# Minibinder design against Protein RSI-1

The target was Protein RSI-1 from Magnoliopsida.

Target sequence: MVLTYLVIAQSLKGYKKLRPRDCKPKCTYRCSATSHKKPCMFFCQKCCAKCLCVPKGVYGNKQACACYNNWKTKEGKPKCP

Starting binder: GDEYKEVIKEFIDRIDELSVNEIFEEMDRMATDPKFSEEMQREILEFKEYIEKNLVDPKNPDAQLEEVAEDVREFLQMYLDQ

The predicted pose of the binder on its target:
């Protein structure tokens, strides 16, 4: 019980709201592994402007940023890279 | 010069009258238009292909029309702002 709460609390503590100016460097890293950098940067920055959060890593880990993870098109496709 | 900016402005002014496929056709045309630099042509084509592949259902492309138009307008606006 306590360990489970502490693990969840520590995970949430690792994701402070970004300042808007932090979006570009965070997205630059997030998009560093794709061959499609321009679209990745555009949509990452668009999503970060709304969510003030970018998942850590170059891939996955979207659950750490609920707003970023949950942004879907009307037909359910993920909007945020 | 900056003749590409007039092309973008004219497209943005009428984008809300277009279907998704017509938006994509206009982006293809810009991607081969010598008024745009080779780098801009490549970026426009890549952006169109990304939307087409990842955000649009080819069986029902106009279901996403408002989102596509907004994203395309916003993307092209970046060239006007530089």
């Amino acid at each position: 019980m306590v360990l489970t709460y502490l693990v969840i609390a520590q995970s949430l503590k690792g994701y402070k709201k970004l300042r808007p100016r932090d979006c570009k460097p965070k997205c630059t890293y997030r998009c560093s592994a794709t061959s499609h950098k321009k679209p990745c940067m555009f949509f990452c920055q668009k999503c970060c402007a709304k969510c003030l959060c970018v998942p850590k890593g170059v891939y996955g880990n979207k659950q750490a940023c609920a707003c970023y993870n949950n942004w879907k098109t009307k037909e359910g496709k993920p909007k945020c890279p | 010069g900056d003749e590409y900016k007039e092309v973008i402005k004219e497209f943005i002014d009428r984008i809300d009258e277009l279907s998704v496929n017509e938006i994509f056709e206009e982006m293809d045309r810009m991607a081969t238009d010598p008024k745009f630099s080779e780098e801009m042509q490549r970026e426009i084509l890549e952006f169109k292909e990304y939307i087409e592949k990842n955000l649009v259902d080819p069986k029902n492309p106009d279901a996403q029309l408002e989102e596509v138009a907004e994203d395309v307008r916003e993307f092209l606006q970046m060239y006007l702002d530089q």

All structures and binding effects described here were predicted by computation, and none was measured in a laboratory.

## 1. Glu43His + Phe47Tyr + Asp71Glu

Glu43His + Phe47Tyr + Asp71Glu gave a large predicted loss against the starting design, which remained the current lead. In the binder's third helix, Glu43 had formed a salt bridge with target Lys38, and Phe47 had rested on target Pro39, Phe42 and Phe43. Asp71, in the fourth helix, had touched both target phenylalanines and paired with target Lys46 and Lys79. The variant could not be placed reliably, leaving the responsible substitution unknown.

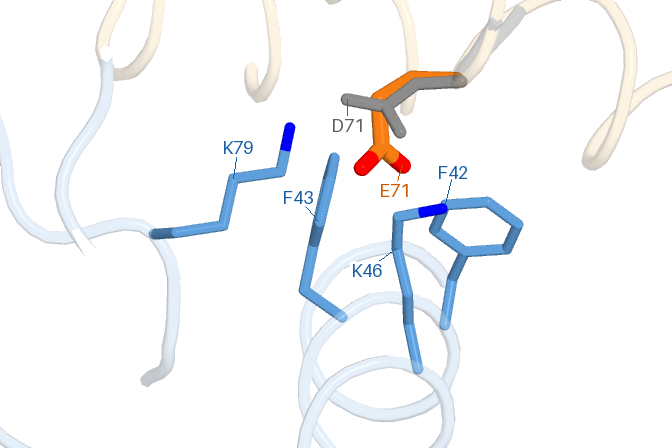
Asp71Glu near target Phe42, Phe43, Lys46 and Lys79, with the variant laid onto the earlier pose (old side chain gray, new orange, target residues blue). Here and below, any dashes link polar atoms that lie close in one sampled model; the text follows the consensus of the predictions, so the two can differ.

## 2. Tyr50Phe

Predicted binding was much weaker with Tyr50Phe. The new ring in the binder's third helix met target Pro39 and Phe43 just as tyrosine had, but nearby binder Glu46 lost its hydrogen bond to target His36. Only a hydroxyl had been removed, so a polar group on the ring may matter, although the contacts did not explain so large an effect.

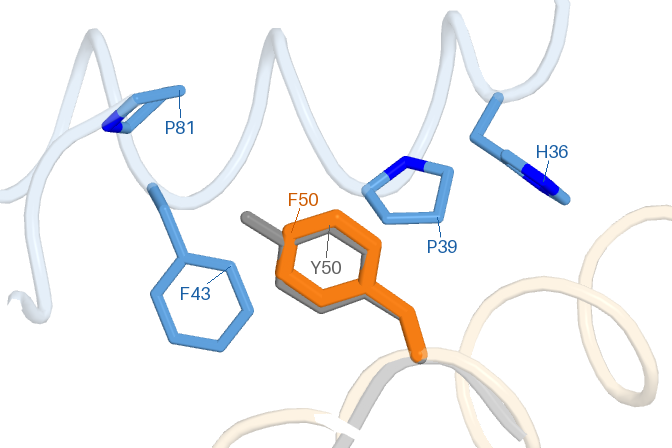
Tyr50Phe with target His36, Pro39, Phe43 and Pro81.

## 3. Glu74Phe

Glu74Phe had a negative predicted effect. This position in the binder's fourth helix still touched target Phe42 but gave up its salt bridge to target Lys46. New contacts elsewhere, including a hydrogen bond from binder Asn60 to target Glu75, did not compensate. The rigid ring may have fitted too poorly to repay the lost charge pair.

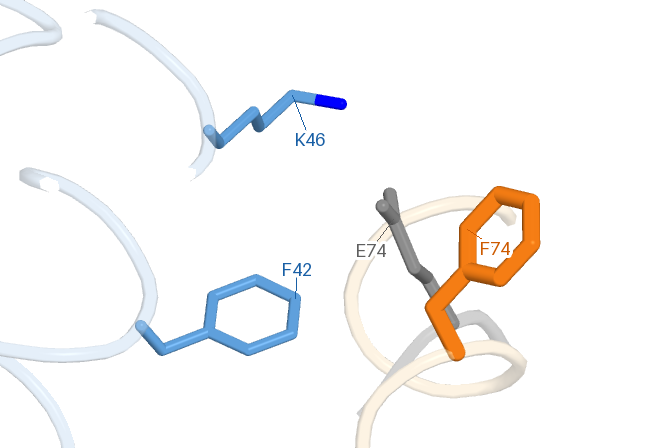
Glu74Phe beside target Phe42 and Lys46.

## 4. Glu46Trp + Glu67Tyr + Asp71Trp

A large predicted loss followed Glu46Trp + Glu67Tyr + Asp71Trp. Binder Trp46 reached target Phe43 but lacked glutamate's hydrogen bond to target His36. In the fourth helix, Tyr67 found no stable partner where glutamate had touched target Thr73, and Trp71 lay against the target without the salt bridges to Lys46 and Lys79. The binder shifted, also breaking the bridge from its Glu43 to target Lys38. Replacing acids with bulky rings probably disturbed both fit and charge matching.

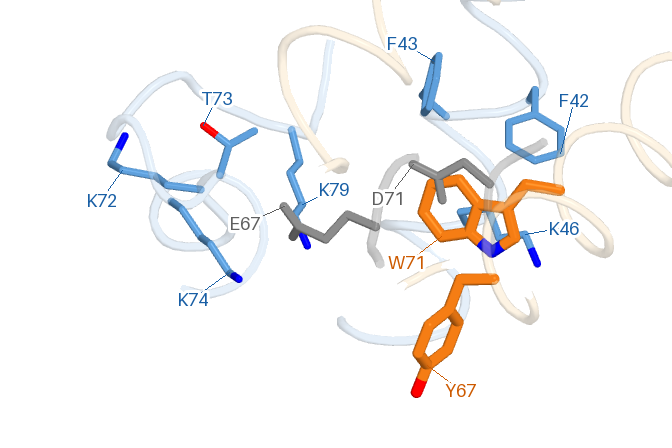
Asp71Trp and Glu67Tyr among target Phe42, Phe43, Lys46, Thr73 and Lys79.

## 5. Glu67Gln + Phe75Leu

For Glu67Gln + Phe75Leu, the predicted effect was strongly negative. Both sites lay in the binder's fourth helix, where Glu67 had touched target Thr73 and Phe75 had covered target Lys38 and Phe42. No dependable binding arrangement emerged. The lost charge, the smaller hydrophobic surface or both could have been responsible.

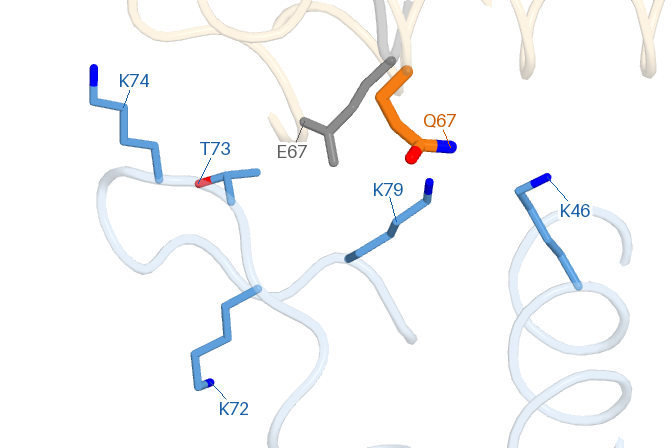
Glu67Gln near target Lys46, Thr73, Lys74 and Lys79.

## 6. Glu43Gln + Asp57Glu + Gln64Ser

Glu43Gln + Asp57Glu + Gln64Ser left predicted binding essentially unchanged, and the starting design stayed the current lead. Binder Gln43 touched target Lys38 without a salt bridge. In the binder's loop, Asp57 had sat near the like charge of target Glu75, whereas the longer Glu57 paired with target Lys77. Ser64 lost glutamine's hydrogen bond to the backbone of target Lys74, but binder Glu67 formed one instead. These changes may have cancelled out.

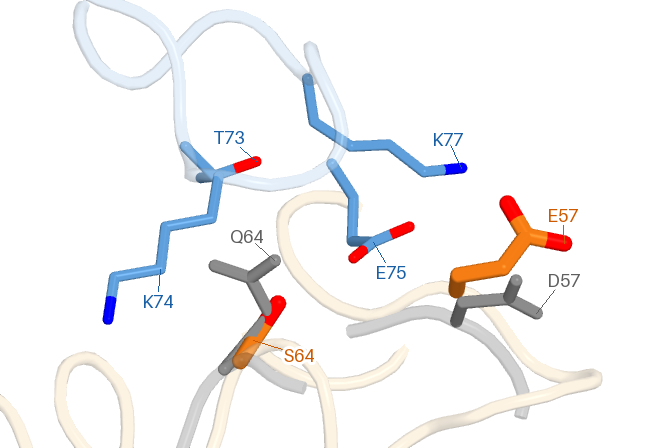
Asp57Glu and Gln64Ser facing target Thr73, Lys74, Glu75 and Lys77.

## 7. Phe47Leu + Ala63Pro + Gln64Asn

Phe47Leu + Ala63Pro + Gln64Asn produced a predicted gain and became the current lead. Binder Leu47 kept only the contact with target Phe43, and Pro63 just grazed target Lys74 and Glu75. Asn64 retained the hydrogen bond to the target's Lys74 backbone and added one to Glu75.

Elsewhere, the backbone of binder Val56 hydrogen-bonded to target Lys77, binder Glu67 bonded to target Trp71, and binder Leu55 reached target Lys79. The like-charge encounter at binder Asp57 disappeared, as did the links from binder Glu46 to target His36 and binder Glu70 to target Lys46. A stiffer loop with a shorter amide may have suited the target's loop better, but no substitution was tested alone.

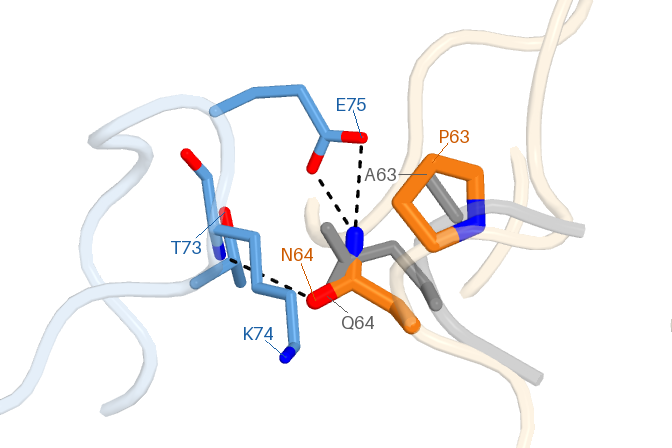
Gln64Asn and Ala63Pro against target Thr73, Lys74 and Glu75.

## 8. Asp57Glu + Glu70Asp + Glu74Arg

With Asp57Glu + Glu70Asp + Glu74Arg, predicted binding was far weaker than for the current lead. Binder Asp57 had touched target Glu75, Glu70 had brushed target Lys46, and Glu74 had formed a salt bridge with that lysine. The variant's placement was uncertain. Arginine beside Lys46 was a plausible source of repulsion, though it was not isolated.

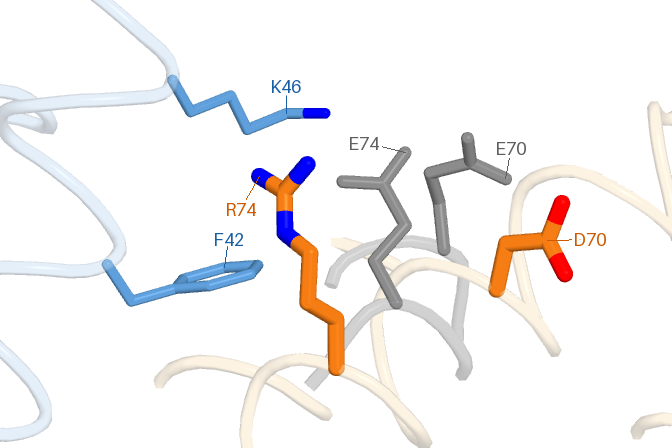
Glu74Arg and Glu70Asp near target Phe42 and Lys46.

## 9. Leu55Asn + Glu74Ala + Met78Trp

The predicted loss for Leu55Asn + Glu74Ala + Met78Trp was large. Leu55, ending the binder's third helix, had nestled against target Phe43, Thr73 and Lys79, while polar Asn55 only skimmed target Glu75. Binder Ala74 still touched target Phe42 but could not pair with Lys46. Binder Trp78 extended from target Phe42 onto Lys38 and Met41. That added surface apparently did not offset the lost packing and the lost hydrogen bonds from binder Asn64 to target Lys74 and binder Glu67 to target Trp71.

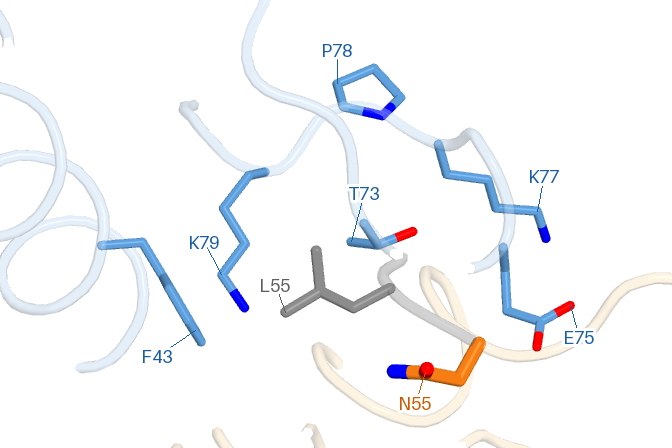
Leu55Asn with target Phe43, Thr73, Glu75 and Lys79.

## 10. Glu43Arg

Glu43Arg alone made predicted binding much weaker. It turned the binder's salt bridge with target Lys38 into a meeting of positive charges. Farther away, binder Asn64 lost its hydrogen bonds to target Lys74 and Glu75, and binder Glu67 switched from target Trp71 to the Lys74 backbone. Repulsion probably unsettled the wider interface.

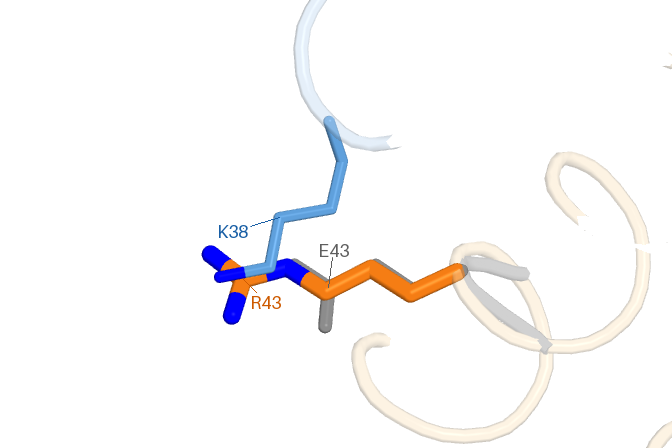
Glu43Arg next to target Lys38.

## 11. Glu67Tyr + Glu74Lys

Glu67Tyr + Glu74Lys had a strongly negative predicted effect. In the current lead, binder Glu67 had hydrogen-bonded to target Trp71 and paired with target Lys79, while binder Glu74 had paired with target Lys46. The variant yielded no trustworthy complex. Removing these acids and adding a positive charge probably suited this lysine-rich surface poorly.

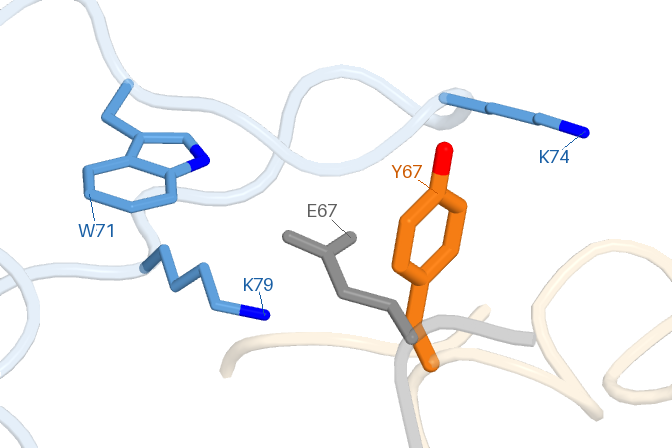
Glu67Tyr near target Trp71, Lys74 and Lys79.

## 12. Tyr50Lys

Tyr50Lys brought a large predicted loss. The binder's tyrosine had lain across target Pro39 and Phe43, and with lysine no reliable placement was found. A flexible, charged chain was probably a poor replacement for a flat ring on this nonpolar patch.

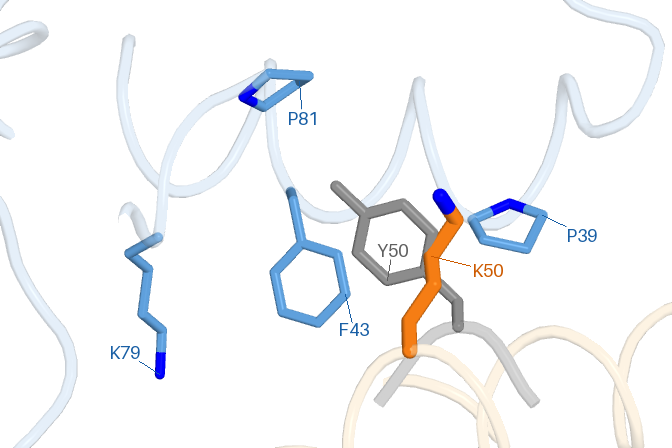
Tyr50Lys with target Pro39, Phe43, Lys79 and Pro81.

## 13. Glu43Gln + Asn60Arg

Predicted binding was weaker for Glu43Gln + Asn60Arg. Binder Gln43 stayed against target Lys38 but lost the salt bridge, and Arg60 in the binder's loop was as peripheral to target Glu75 as asparagine had been. Binder Val56 and Asn64 lost their hydrogen bonds to the target's loop, although the backbone of binder Asp57 gained one. Because Glu43Gln had also appeared in the neutral variant 6, it could not be assigned the loss alone.

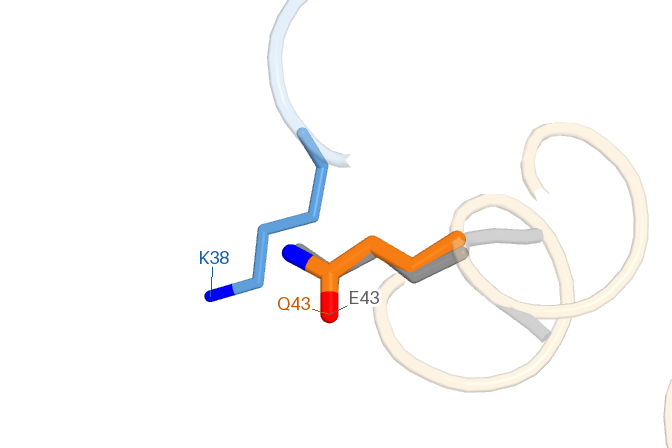
Glu43Gln beside target Lys38.

## 14. Glu46Asp + Glu74Ile

Glu46Asp + Glu74Ile had a positive predicted effect, and both substitutions entered the current lead. Binder Glu46 had touched only target Pro39, but the shorter Asp46 also met target His36 and restored the hydrogen bond to it. Binder Ile74 rested on target Phe42 without the bridge to Lys46, so that bridge was dispensable here. Isoleucine may have fitted better than the phenylalanine of variant 3, or Asp46 may have supplied the whole gain.

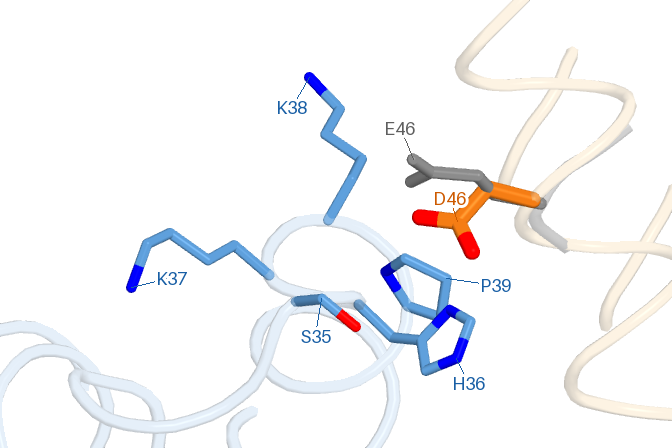
Glu46Asp with target His36, Lys38 and Pro39.

## 15. Asp71Ser

The predicted effect of Asp71Ser was strongly negative, and the variant could not be positioned with confidence. Binder Asp71 had sat against target Phe42 and Phe43 while bridging target Lys46 and Lys79. Neutral serine could form no salt bridge, suggesting that the charge was central. Variant 1 hinted that length mattered too, though its glutamate came with other substitutions.

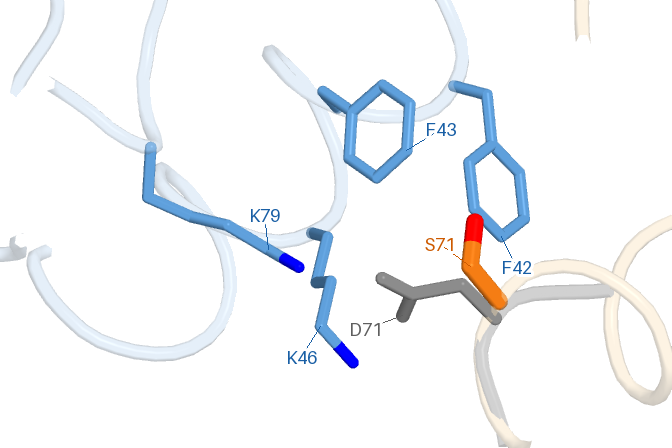
Asp71Ser near target Phe42, Phe43, Lys46 and Lys79, with the variant laid onto the earlier pose.

## 16. Asn54Leu + Leu55Phe + Met78Ile

Asn54Leu + Leu55Phe + Met78Ile resulted in a large predicted loss. Binder Leu54 reached target Phe43, where asparagine had only skirted target Lys77 and Pro78. However, binder Phe55 kept Thr73 while losing target Phe43 and Lys79, and binder Ile78 scarcely reached target Phe42, on which methionine had rested. Binder Asn64 also lost its bond to the target's Lys74 backbone. All the new side chains were hydrophobic, so shape probably mattered.

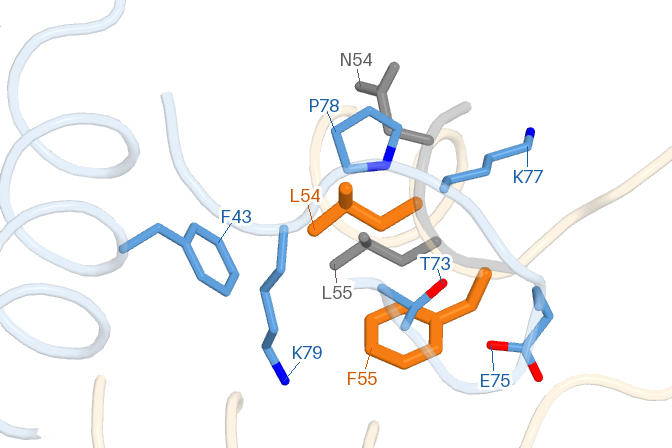
Leu55Phe and Asn54Leu near target Phe43, Thr73, Lys77, Pro78 and Lys79, with the old binder laid onto the new pose.

## 17. Tyr50Trp

Predicted binding was stronger with Tyr50Trp, which became the current lead. Binder Trp50 preserved tyrosine's contacts with target His36, Pro39 and Phe43 and extended onto Cys40 and Pro81. The broader ring probably covered this patch more fully. Like tyrosine, and unlike phenylalanine, it also carried a polar group, although no hydrogen bond from it was seen.

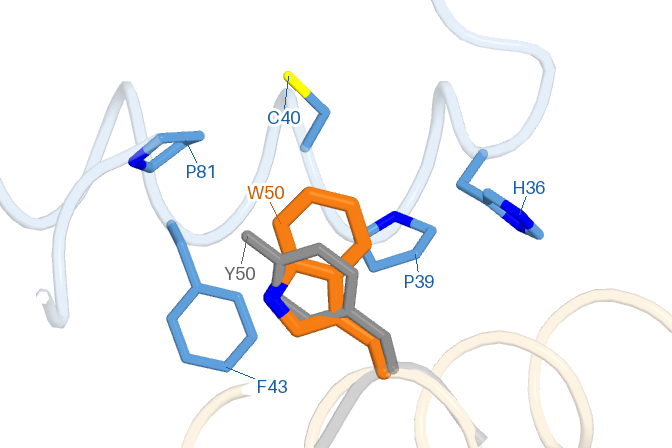
Tyr50Trp against target His36, Pro39, Cys40, Phe43 and Pro81.

## Final design and target preferences

Variant 17 was the best design overall, carrying Glu46Asp + Phe47Leu + Tyr50Trp + Ala63Pro + Gln64Asn + Glu74Ile. Its interface was confidently modelled, and its predicted gain over the start was large.

Final binder: GDEYKEVIKEFIDRIDELSVNEIFEEMDRMATDPKFSEEMQREILDLKEWIEKNLVDPKNPDPNLEEVAEDVRIFLQMYLDQ

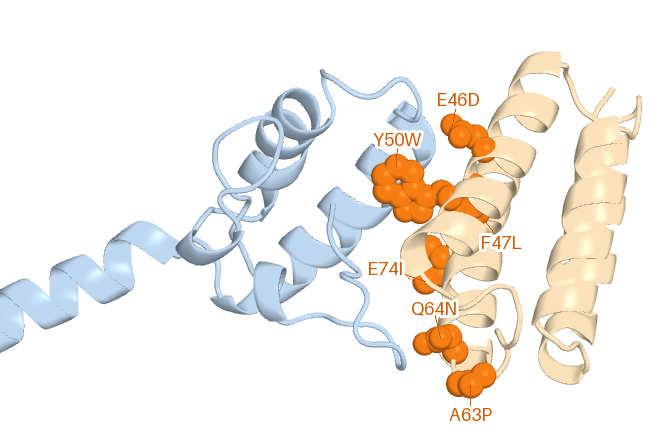
The final complex, with the target pale blue, the binder pale orange and side chains that differ from the start as orange spheres.

The predictions favored hydrophobic cover over the target's helix. Binder position 50 did best with tryptophan, a broad aromatic bearing a polar group. Binder Leu47, Ile51 and Leu55 covered target Phe43, while binder Ile74, Phe75 and Met78 covered target Phe42.

Around this core, the predictions favored acids: binder Asp71 between target Lys46 and Lys79, Glu67 by target Trp71 and Lys79, Glu70 by target Lys46, and Asp46 by target His36. Binder Glu43 faced target Lys38, although the final model showed only packing there. Binder Pro63, Asn64 and the Val56 backbone engaged the target's loop from Lys74 to Lys77. Only the preferences at binder positions 43, 50, 71 and 74 were probed by single substitutions.

The predictions disfavored positive charges facing target Lys38 or Lys46, removal of the binder's acid at 71, phenylalanine or lysine at 50, and phenylalanine at 74. Replacing binder Leu55 or Glu67 also accompanied predicted losses, though always alongside other substitutions.